# Mutations in an antibody Fv modelled against survivin isoform 5

Target, isoform 5 of baculoviral IAP repeat-containing protein 5 (survivin): MGAPTLPPAWQPFLKDHRISTFKNWPFLEGCACTPERMAEAGFIHCPTENEPDLAQCFFCFKELEGWEPDDDPIEEHKKHSSGCAFLSVKKQFEELTLGEFLKLVRETLPPPRSFIR

Starting Fv: VH: EVQLQQPGPVLVKPGPSVKISCKASGFDIGLYRIHWVKQSHGKSLEWIGLVFKLLDFTYYNQQFKGKATLTVDTSSSTAYMDLNSLTSEDSAVYYCTRRHSSSRYLAVWGTGTTVTVSS VL: QIVLTQSPALMAASPGEKVTITCSVSSSINTAYLHWYQQKSETSPKPWIYGASNLVSGVPVRFSGSGSGTSYSLTISSMEAEDAATYYCQQSSSRPWTFGGGTKLEIK

Co-folded model of the target and the binder:
């Protein structure tokens, strides 16, 4: 699944793509909410003028802001969107079987983006 | 132990400004949001705004925009609020606070600074 | 902005009495961002209940919180003298963050 280039709509399923969205993210080495850990938890960086650290799960679209150095992104995601199917996936997208991928895709039809934390 | 220490009461004249300090201990003040709250005698608490040095970000309640200026000096571990153009309506207790990150309640409160603007 | 209206503004209760304080919110907010603070004379407010119903560490179990949407309450199952204080609700769902006007609770 990961060998050829994915269509743009599916690239957020790749952890490395999600990591790349964290431009100017201030929580680096020594923090729990590093870009890598944020991406592992399903987040992309979606900054706005009034919420410069806004992060959104690519899968359930839950938006979280107000990050601090010791926040564990996986635990924050579970706390605020416990029903997100992405949280149950133990593998990287590239490692999913076709069956696992299709199950995940059926559950990715997004809710309206008006739902935020 | 996480603490926010503020100066004791101050008496000021109408017209000039006052700068209130908020000394942080037990954490790196540059990595956390510092909120400010006003409590007038006989009135409820009012949220003034926040400063977040790490992202060079400030946000003001519209009621206090132009009245208050929020800054952080990381080298002294101190947040400041500057109140300008003082009138008797600025007489209040002013608190600095640090919120709980994900729950967004004001978890740590400073000791409070009573500002009295002489009539 | 979101207005929080507390009721009553002032009340008294005897030891052992059940106390209920209400906070009405002008438009529906996320329940996770409705909080309560206790303030005694000449001290800073103390966080007391967060997310409508979660007790801050160290708060006696006789306190509870409930509600959702636009209607929230703080309850003391059995009043004790040390519970005499002013209680404030506060929302952090939307900026500007706002507080209720307070409920001053006195011991009879």
């Amino acid at each position: 699944m990961g060998a050829p280039t994915l269509p743009p709509a599916w690239q957020p399923f790749l952890k490395d793509h999600r990591i790349s969205t964290f431009k100017n993210w201030p929580f680096l080495e020594g923090c729990a909410c590093t870009p890598e850990r944020m991406a592992e938890a399903g987040f992309i960086h979606c900054p706005t003028e009034n919420e410069p650290d806004l992060a959104q799960c690519f899968f359930c679209f839950k938006e979280l802001e107000g990050w601090e150095p010791d926040d564990d992104p996986i635990e924050e995601h579970k706390k605020h969107s416990s029903g997100c199917a992405f949280l149950s996936v133990k593998k990287q997208f590239e490692e999913l079987t076709l069956g696992e991928f299709l199950k995940l895709v059926r559950e990715t039809l997004p809710p309206p983006r008006s739902f935020i934390r | 132990e996480v603490q926010l220490q503020q100066p004791g009461p101050v008496l000021v004249k109408p017209g000039p400004s006052v700068k209130i300090s908020c000394k942080a201990s037990g954490f790196d003040i540059g990595l956390y949001r510092i909120h400010w709250v006003k409590q007038s005698h006989g009135k409820s608490l009012e949220w003034i705004g926040l400063v977040f040095k790490l992202l060079d970000f400030t946000y003001y309640n519209q009621q206090f925009k132009g009245k208050a200026t929020l800054t952080v000096d990381t080298s002294s571990s101190t947040a400041y609020m500057d109140l300008n153009s003082l009138t008797s309506e600025d007489s209040a207790v002013y608190y600095c606070t640090r919120r709980h990150s994900s729950s967004r309640y004001l978890a740590v409160w400073g000791t409070g600074t009573t500002v009295t603007v002489s009539s | 902005q979101i207005v929080l209206t507390q009721s009553p503004a002032l009340m008294a209760a005897s030891p052992g009495e059940k106390v209920t304080i209400t906070c009405s919110v002008s438009s529906s907010i996320n329940t996770a961002y409705l909080h309560w603070y206790q303030q005694k004379s000449e001290t800073s407010p103390k966080p007391w209940i967060y997310g409508a119903s979660n007790l801050v560490s160290g708060v006696p179990v006789r306190f509870s919180g409930s509600g959702s949407g636009t209607s929230y309450s703080l309850t003391i199952s059995s009043m004790e003298a040390e519970d005499a204080a002013t209680y404030y609700c506060q929302q952090s769902s939307s900026r500007p963050w706002t507080f209720g006007g307070g409920t001053k609770l006195e011991i009879k």

The site is largely an acidic stretch of the target from Glu65 to Asp71. Beside it lie loops carrying Pro26, Phe27, Asn50, Pro52 and Asp53, and helical residues including Glu76 and His80. The starting Fv meets this surface mainly through its heavy-chain CDRs.

All structures, and all judgments of whether binding rises, falls or holds, come from computation rather than measurement. Each round mutates the reference, the best design so far, and is compared with it. Antibody residues are numbered sequentially along each chain.

## Round 1

With heavy-chain F57I/S101D, predicted affinity falls sharply. No reliable pose emerges, and the starting design remains the reference. There, heavy-chain Phe57 rests on target Asn50 and Pro52, while heavy-chain Ser101 lies against target Glu68 and hydrogen-bonds to Asp71 and the Gly66 backbone. Aspartate is plausibly repelled by those carboxylates, although the mutations are not separated.

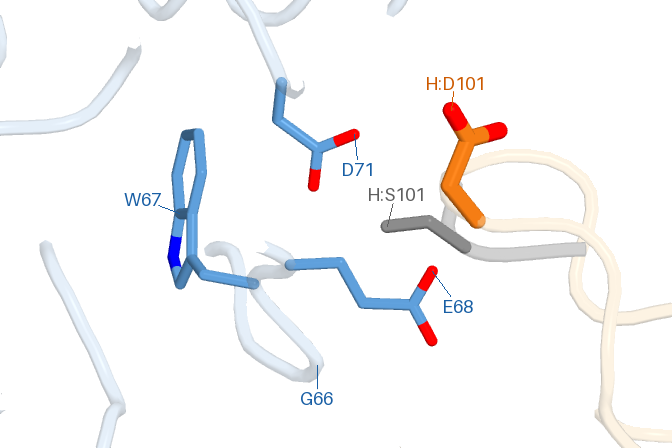
Heavy-chain S101D laid onto the earlier pose near target Gly66, Glu68 and Asp71, with the old side chain gray, the new one orange and target residues blue. In every panel, a dashed line is a polar contact in that particular model; some don't hold up in repeat predictions, and the text doesn't count them.

## Round 2

Heavy-chain L54R/F57Y/R104P leaves computed binding about level, so the reference stands. Heavy-chain Arg54 keeps leucine's contact with target Pro26 but loses Phe27. Heavy-chain Tyr57 preserves the ring packing and adds a hydrogen bond to the target Asn50 backbone. Proline at heavy-chain 104 gives up the salt bridge to target Glu65. Gains and losses may offset each other.

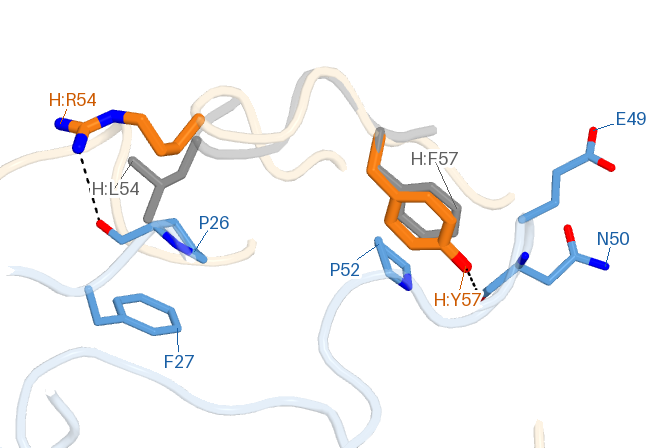
Heavy-chain F57Y and L54R near target Pro26, Phe27, Asn50 and Pro52.

## Round 3

Predicted affinity is essentially unchanged by heavy-chain L31N/F57I, which is not kept. Heavy-chain Asn31 sits on target Pro69 as leucine did, and heavy-chain Ile57 retains target Pro52 while losing Asn50. Isoleucine is tolerated here, which points toward S101D as the likelier problem in round 1.

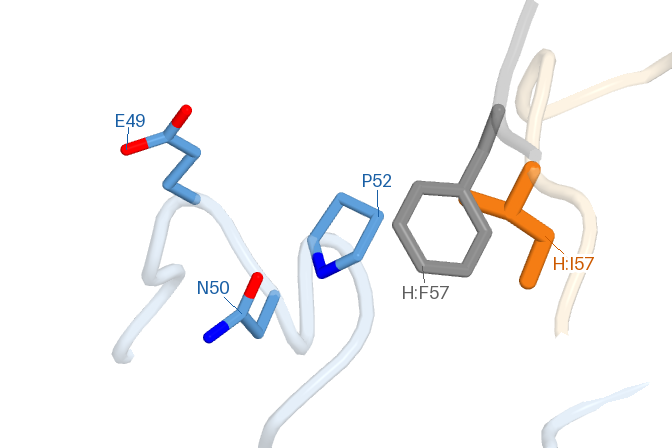
Heavy-chain F57I beside target Glu49, Asn50 and Pro52.

## Round 4

Heavy-chain F57Y/S102D is expected to reduce affinity greatly. It yields no dependable pose and is discarded. In the reference, heavy-chain Ser102 hydrogen-bonds to target Glu76 and Lys79 and leans on His80. Since F57Y was accommodated in round 2, the likelier cause is the new negative charge near target Glu76.

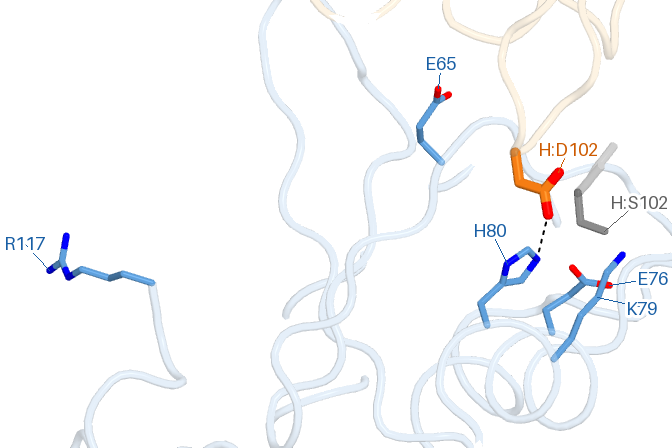
Heavy-chain S102D among target Glu65, Glu76, Lys79 and His80.

## Round 5

Heavy-chain Y32F/F57D with light-chain N30L is far less likely to bind, by the model, and is set aside. The complex cannot be placed with confidence. In the reference, heavy-chain Tyr32 covers target Glu68 and Pro69, and light-chain Asn30 only grazes target Arg117. Replacing the heavy-chain Phe57 ring with a carboxylate may spoil packing on target Pro52, but any of the mutations could contribute.

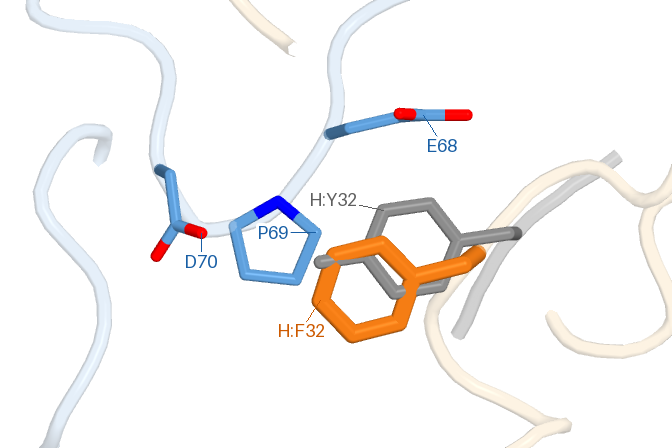
Heavy-chain Y32F next to target Glu68, Pro69 and Asp70.

## Round 6

Computed binding goes up with heavy-chain F52I/L54I/R104S, which becomes the reference. Heavy-chain Ile52 lacks phenylalanine's faint contacts with target Phe27 and Trp67, while heavy-chain Ile54 packs on target Pro26 and Phe27 as leucine did. Heavy-chain Ser104 forfeits the salt bridge to target Glu65. These contacts do not explain the gain, and no single mutation can be credited.

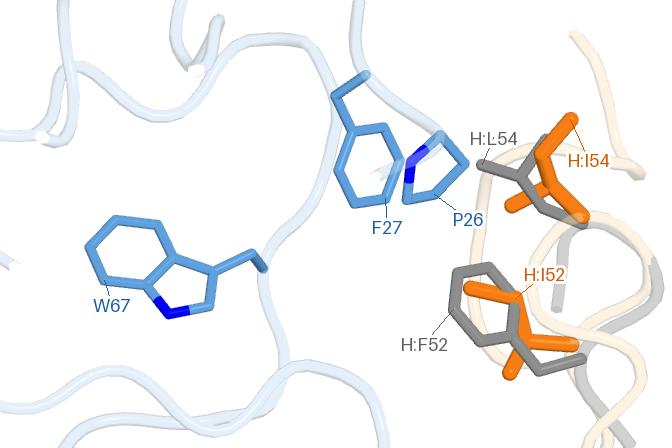
Heavy-chain L54I and F52I near target Pro26, Phe27 and Trp67.

## Round 7

For heavy-chain S103N with light-chain Y33F/R95I, predicted affinity falls, and the reference is retained. Heavy-chain Asn103 loses serine's hydrogen bond to target Lys79. Without its hydroxyl, light-chain Phe33 packs on target His80 but no longer hydrogen-bonds to it or to the Arg117 backbone. Light-chain Ile95 cannot reproduce arginine's salt bridge to target Glu65 or its bond to the Asn50 backbone. The combined loss of polar contacts probably accounts for the decline.

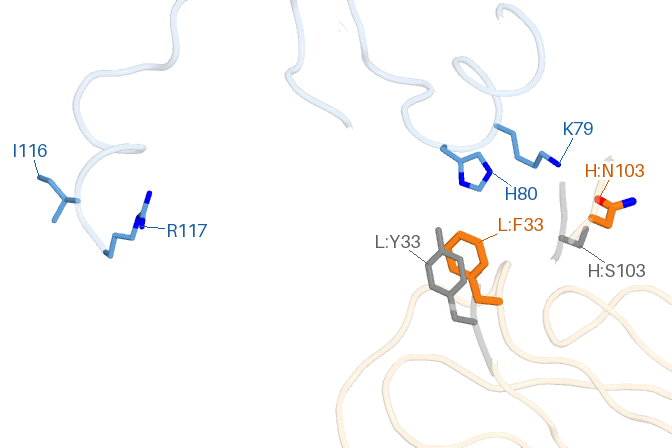
Light-chain Y33F and heavy-chain S103N near target Lys79, His80 and Arg117.

## Round 8

Computed binding goes down steeply with heavy-chain R33Y/S102N and light-chain S93D, and none is carried forward. Heavy-chain Tyr33 hydrogen-bonds to target Asp53, but a neutral ring cannot replace arginine's salt bridges to Asp53 and Glu65. Heavy-chain Asn102 loses serine's bonds to target Lys79 and only brushes its neighbors. Light-chain Asp93 makes no lasting contact, where serine grazed target Ile116. The lost positive charge is a reasonable suspect on so acidic a surface.

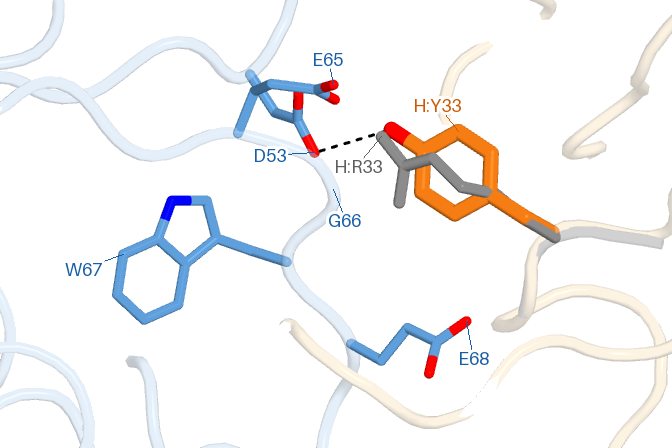
Heavy-chain R33Y facing target Asp53, Glu65, Gly66 and Glu68.

## Round 9

Heavy-chain R99N/S101K makes the Fv much less likely to bind, by the model. No credible pose results, and the pair is dropped. The mutations remove heavy-chain Arg99, which engages target Gly66 and forms a salt bridge with Glu68, and the serine hydroxyl that bonds to target Asp71. Variants with either charge at heavy-chain 101 have now fared badly, suggesting that this position needs a small neutral residue, though neither was tested alone.

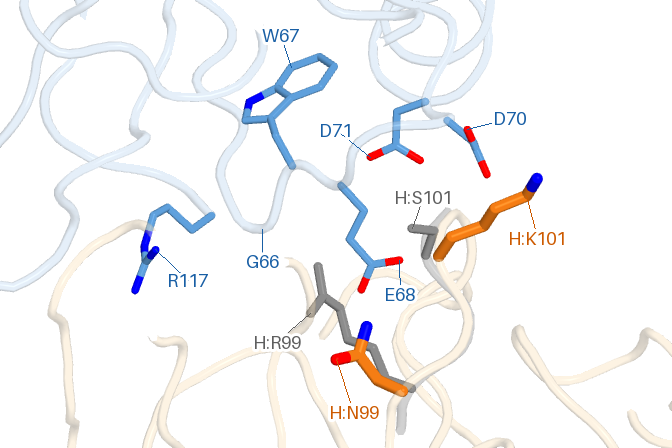
Heavy-chain S101K and R99N near target Gly66, Glu68 and Asp71.

## Round 10

Heavy-chain S102N alone is expected to enhance affinity, and it enters the reference. Asparagine keeps the backbone hydrogen bond to target Lys79 but loses serine's side-chain bond. Contacts from heavy-chain Ile54 to target Phe27 and heavy-chain Ser101 to target Asp71 also disappear, so the contacts leave the improvement unexplained. The result does suggest that round 8 suffered from its other mutations, and that the similarly sized aspartate in round 4 was disfavored for its charge.

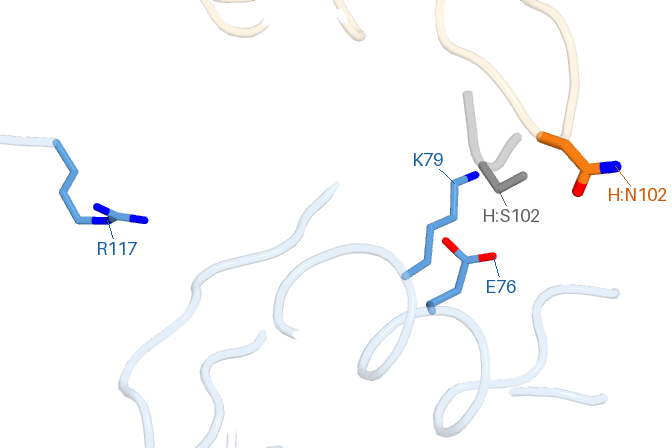
Heavy-chain S102N beside target Glu76, Lys79 and Arg117.

## Round 11

Predicted affinity rises with heavy-chain R99K/S104R, giving a new reference. Heavy-chain Lys99 preserves the salt bridge to target Glu68 and the bond to the Gly66 backbone, and also packs on Gly66. The restored heavy-chain Arg104 pairs with target Glu65, where serine had no stable contact. Heavy-chain Arg33 also gains a bridge to Glu65, and heavy-chain Ser101 bonds to target Glu68 and Asp71, although heavy-chain Asn102 releases target Lys79. Better pairing with the acidic stretch is the likely benefit of the two mutations together.

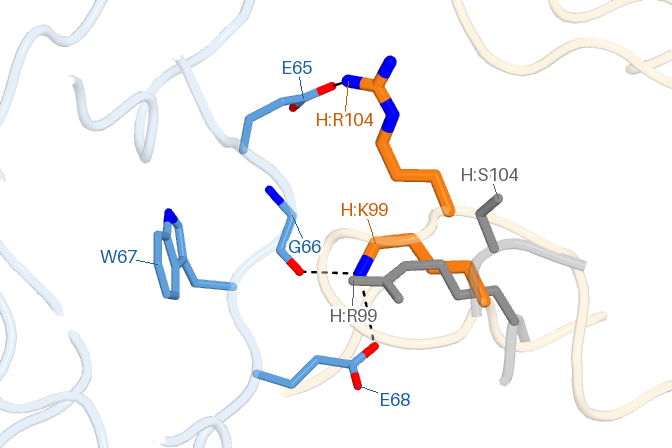
Heavy-chain R99K and S104R along target Glu65, Gly66, Trp67 and Glu68.

## Round 12

Computed binding holds steady with heavy-chain H100F, which is not adopted. Both rings make only glancing contact with target Glu68, so this side chain seems to contribute little directly. Nearby, heavy-chain Ser101 trades a hydrogen bond to target Glu68 for one to Glu76.

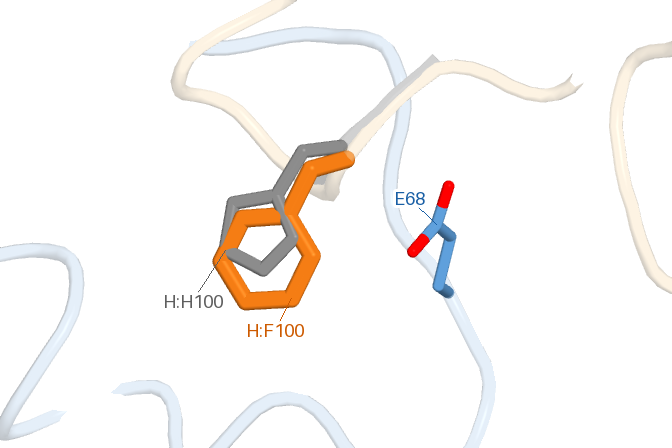
Heavy-chain H100F near target Glu68.

## Round 13

Heavy-chain K99R/H100Q/N102S is expected to reduce affinity, and the reference stays. Heavy-chain Arg99 pairs with target Glu65 instead of holding Gly66 and Glu68, and heavy-chain Gln100 loses histidine's slight contact with Glu68. Heavy-chain Ser102 bonds to target Glu76 and Lys79, but gives up the packing on Leu64 and Trp67 and the bond to the Glu65 backbone that asparagine makes in this reference. The decline agrees with rounds 10 and 11, whose mutations are partly undone.

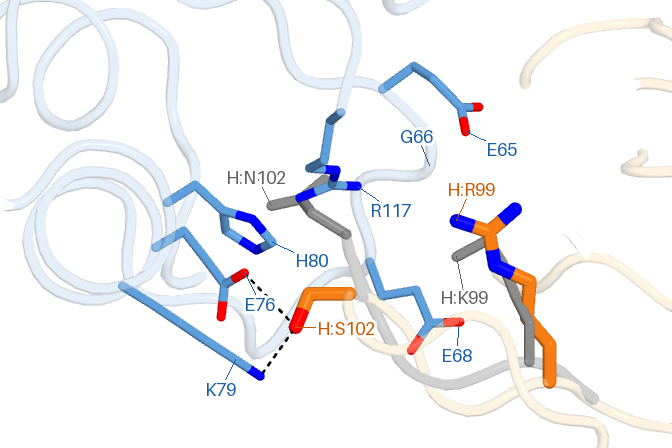
Heavy-chain N102S and K99R near target Glu65, Gly66, Glu68, Glu76 and Lys79.

## Round 14

With heavy-chain R33L/L55D/S103N, predicted affinity falls a long way. The pose becomes uncertain and the variant is abandoned. In the reference, heavy-chain Arg33 bridges target Asp53 and Glu65, heavy-chain Leu55 lies against target Pro26, Pro52 and Asp53, and heavy-chain Ser103 just reaches target His80. Removing a positive charge and adding a negative one, both near Asp53, probably disrupts this region.

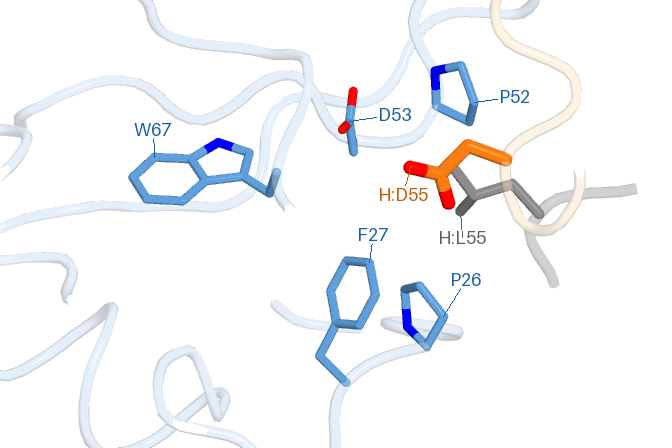
Heavy-chain L55D among target Pro26, Phe27, Pro52 and Asp53.

## Round 15

Computed binding goes down markedly for heavy-chain R33H/F57R with light-chain Y33S, leaving the reference in place. Heavy-chain His33, shorter and mostly uncharged, keeps target Gly66 but loses the salt bridges to Asp53 and Glu65. Heavy-chain Arg57 retains only target Pro52, and light-chain Ser33 loses tyrosine's faint contacts with target Leu64 and His80. Heavy-chain Lys99 also disengages from target Gly66 and Glu68, suggesting a wider loss of hold on the acidic stretch.

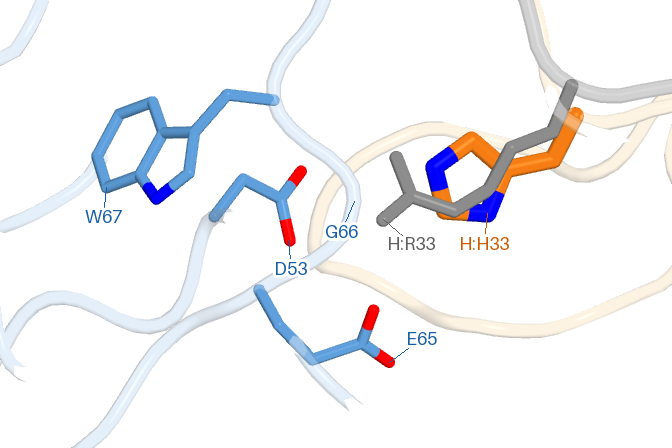
Heavy-chain R33H near target Asp53, Glu65, Gly66 and Trp67.

## Final design

The best design is the round 11 reference: VH: EVQLQQPGPVLVKPGPSVKISCKASGFDIGLYRIHWVKQSHGKSLEWIGLVIKILDFTYYNQQFKGKATLTVDTSSSTAYMDLNSLTSEDSAVYYCTRKHSNSRYLAVWGTGTTVTVSS VL: QIVLTQSPALMAASPGEKVTITCSVSSSINTAYLHWYQQKSETSPKPWIYGASNLVSGVPVRFSGSGSGTSYSLTISSMEAEDAATYYCQQSSSRPWTFGGGTKLEIK

It differs from the start by heavy-chain F52I/L54I/R99K/S102N. Its predicted affinity is far higher, and its interface is modelled with confidence.

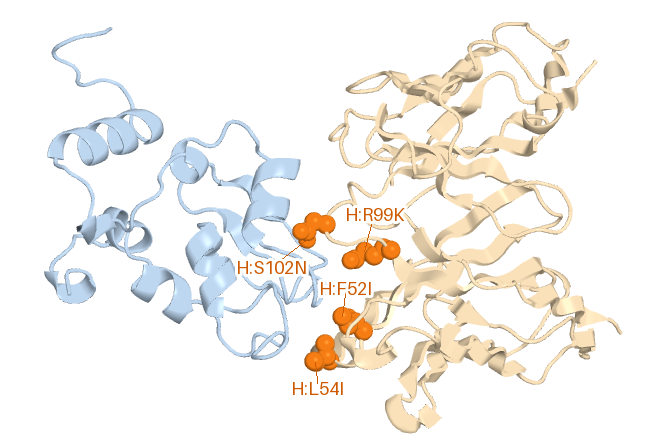
The final complex, with the target pale blue, the Fv pale orange and side chains that differ from the start as orange spheres.

## What the predictions favor

The predictions favor positive charges placed against the target's carboxylates. Heavy-chain Arg33 pairs with target Asp53 and Glu65, and every variant replacing it fares much worse, though always alongside other mutations. Heavy-chain Lys99 pairs with target Glu68. Heavy-chain Arg104 and light-chain Arg95 converge on target Glu65, with Arg104 appearing more dispensable than heavy-chain Arg33.

Between these charges, compact neutral polar residues are preferred: heavy-chain Ser101 against target Glu68 and Asp71, and heavy-chain Asn102 against target Leu64, Trp67 and His80. S102N is the only improvement traced to a single mutation.

Target Pro26, Pro52 and Pro69 are covered by nonpolar or aromatic side chains at heavy-chain 31, 32, 54, 55 and 57, while heavy-chain Tyr59 rests on target Asn50. Heavy-chain positions 31, 54 and 57 accept some variety, as does the peripheral 100.

The modelling argues against removing the charged anchors, against lysine at heavy-chain 101, and against new aspartates facing the site. Aspartate at heavy-chain 55, 57, 101 or 102 appears only in combinations with far lower predicted affinity.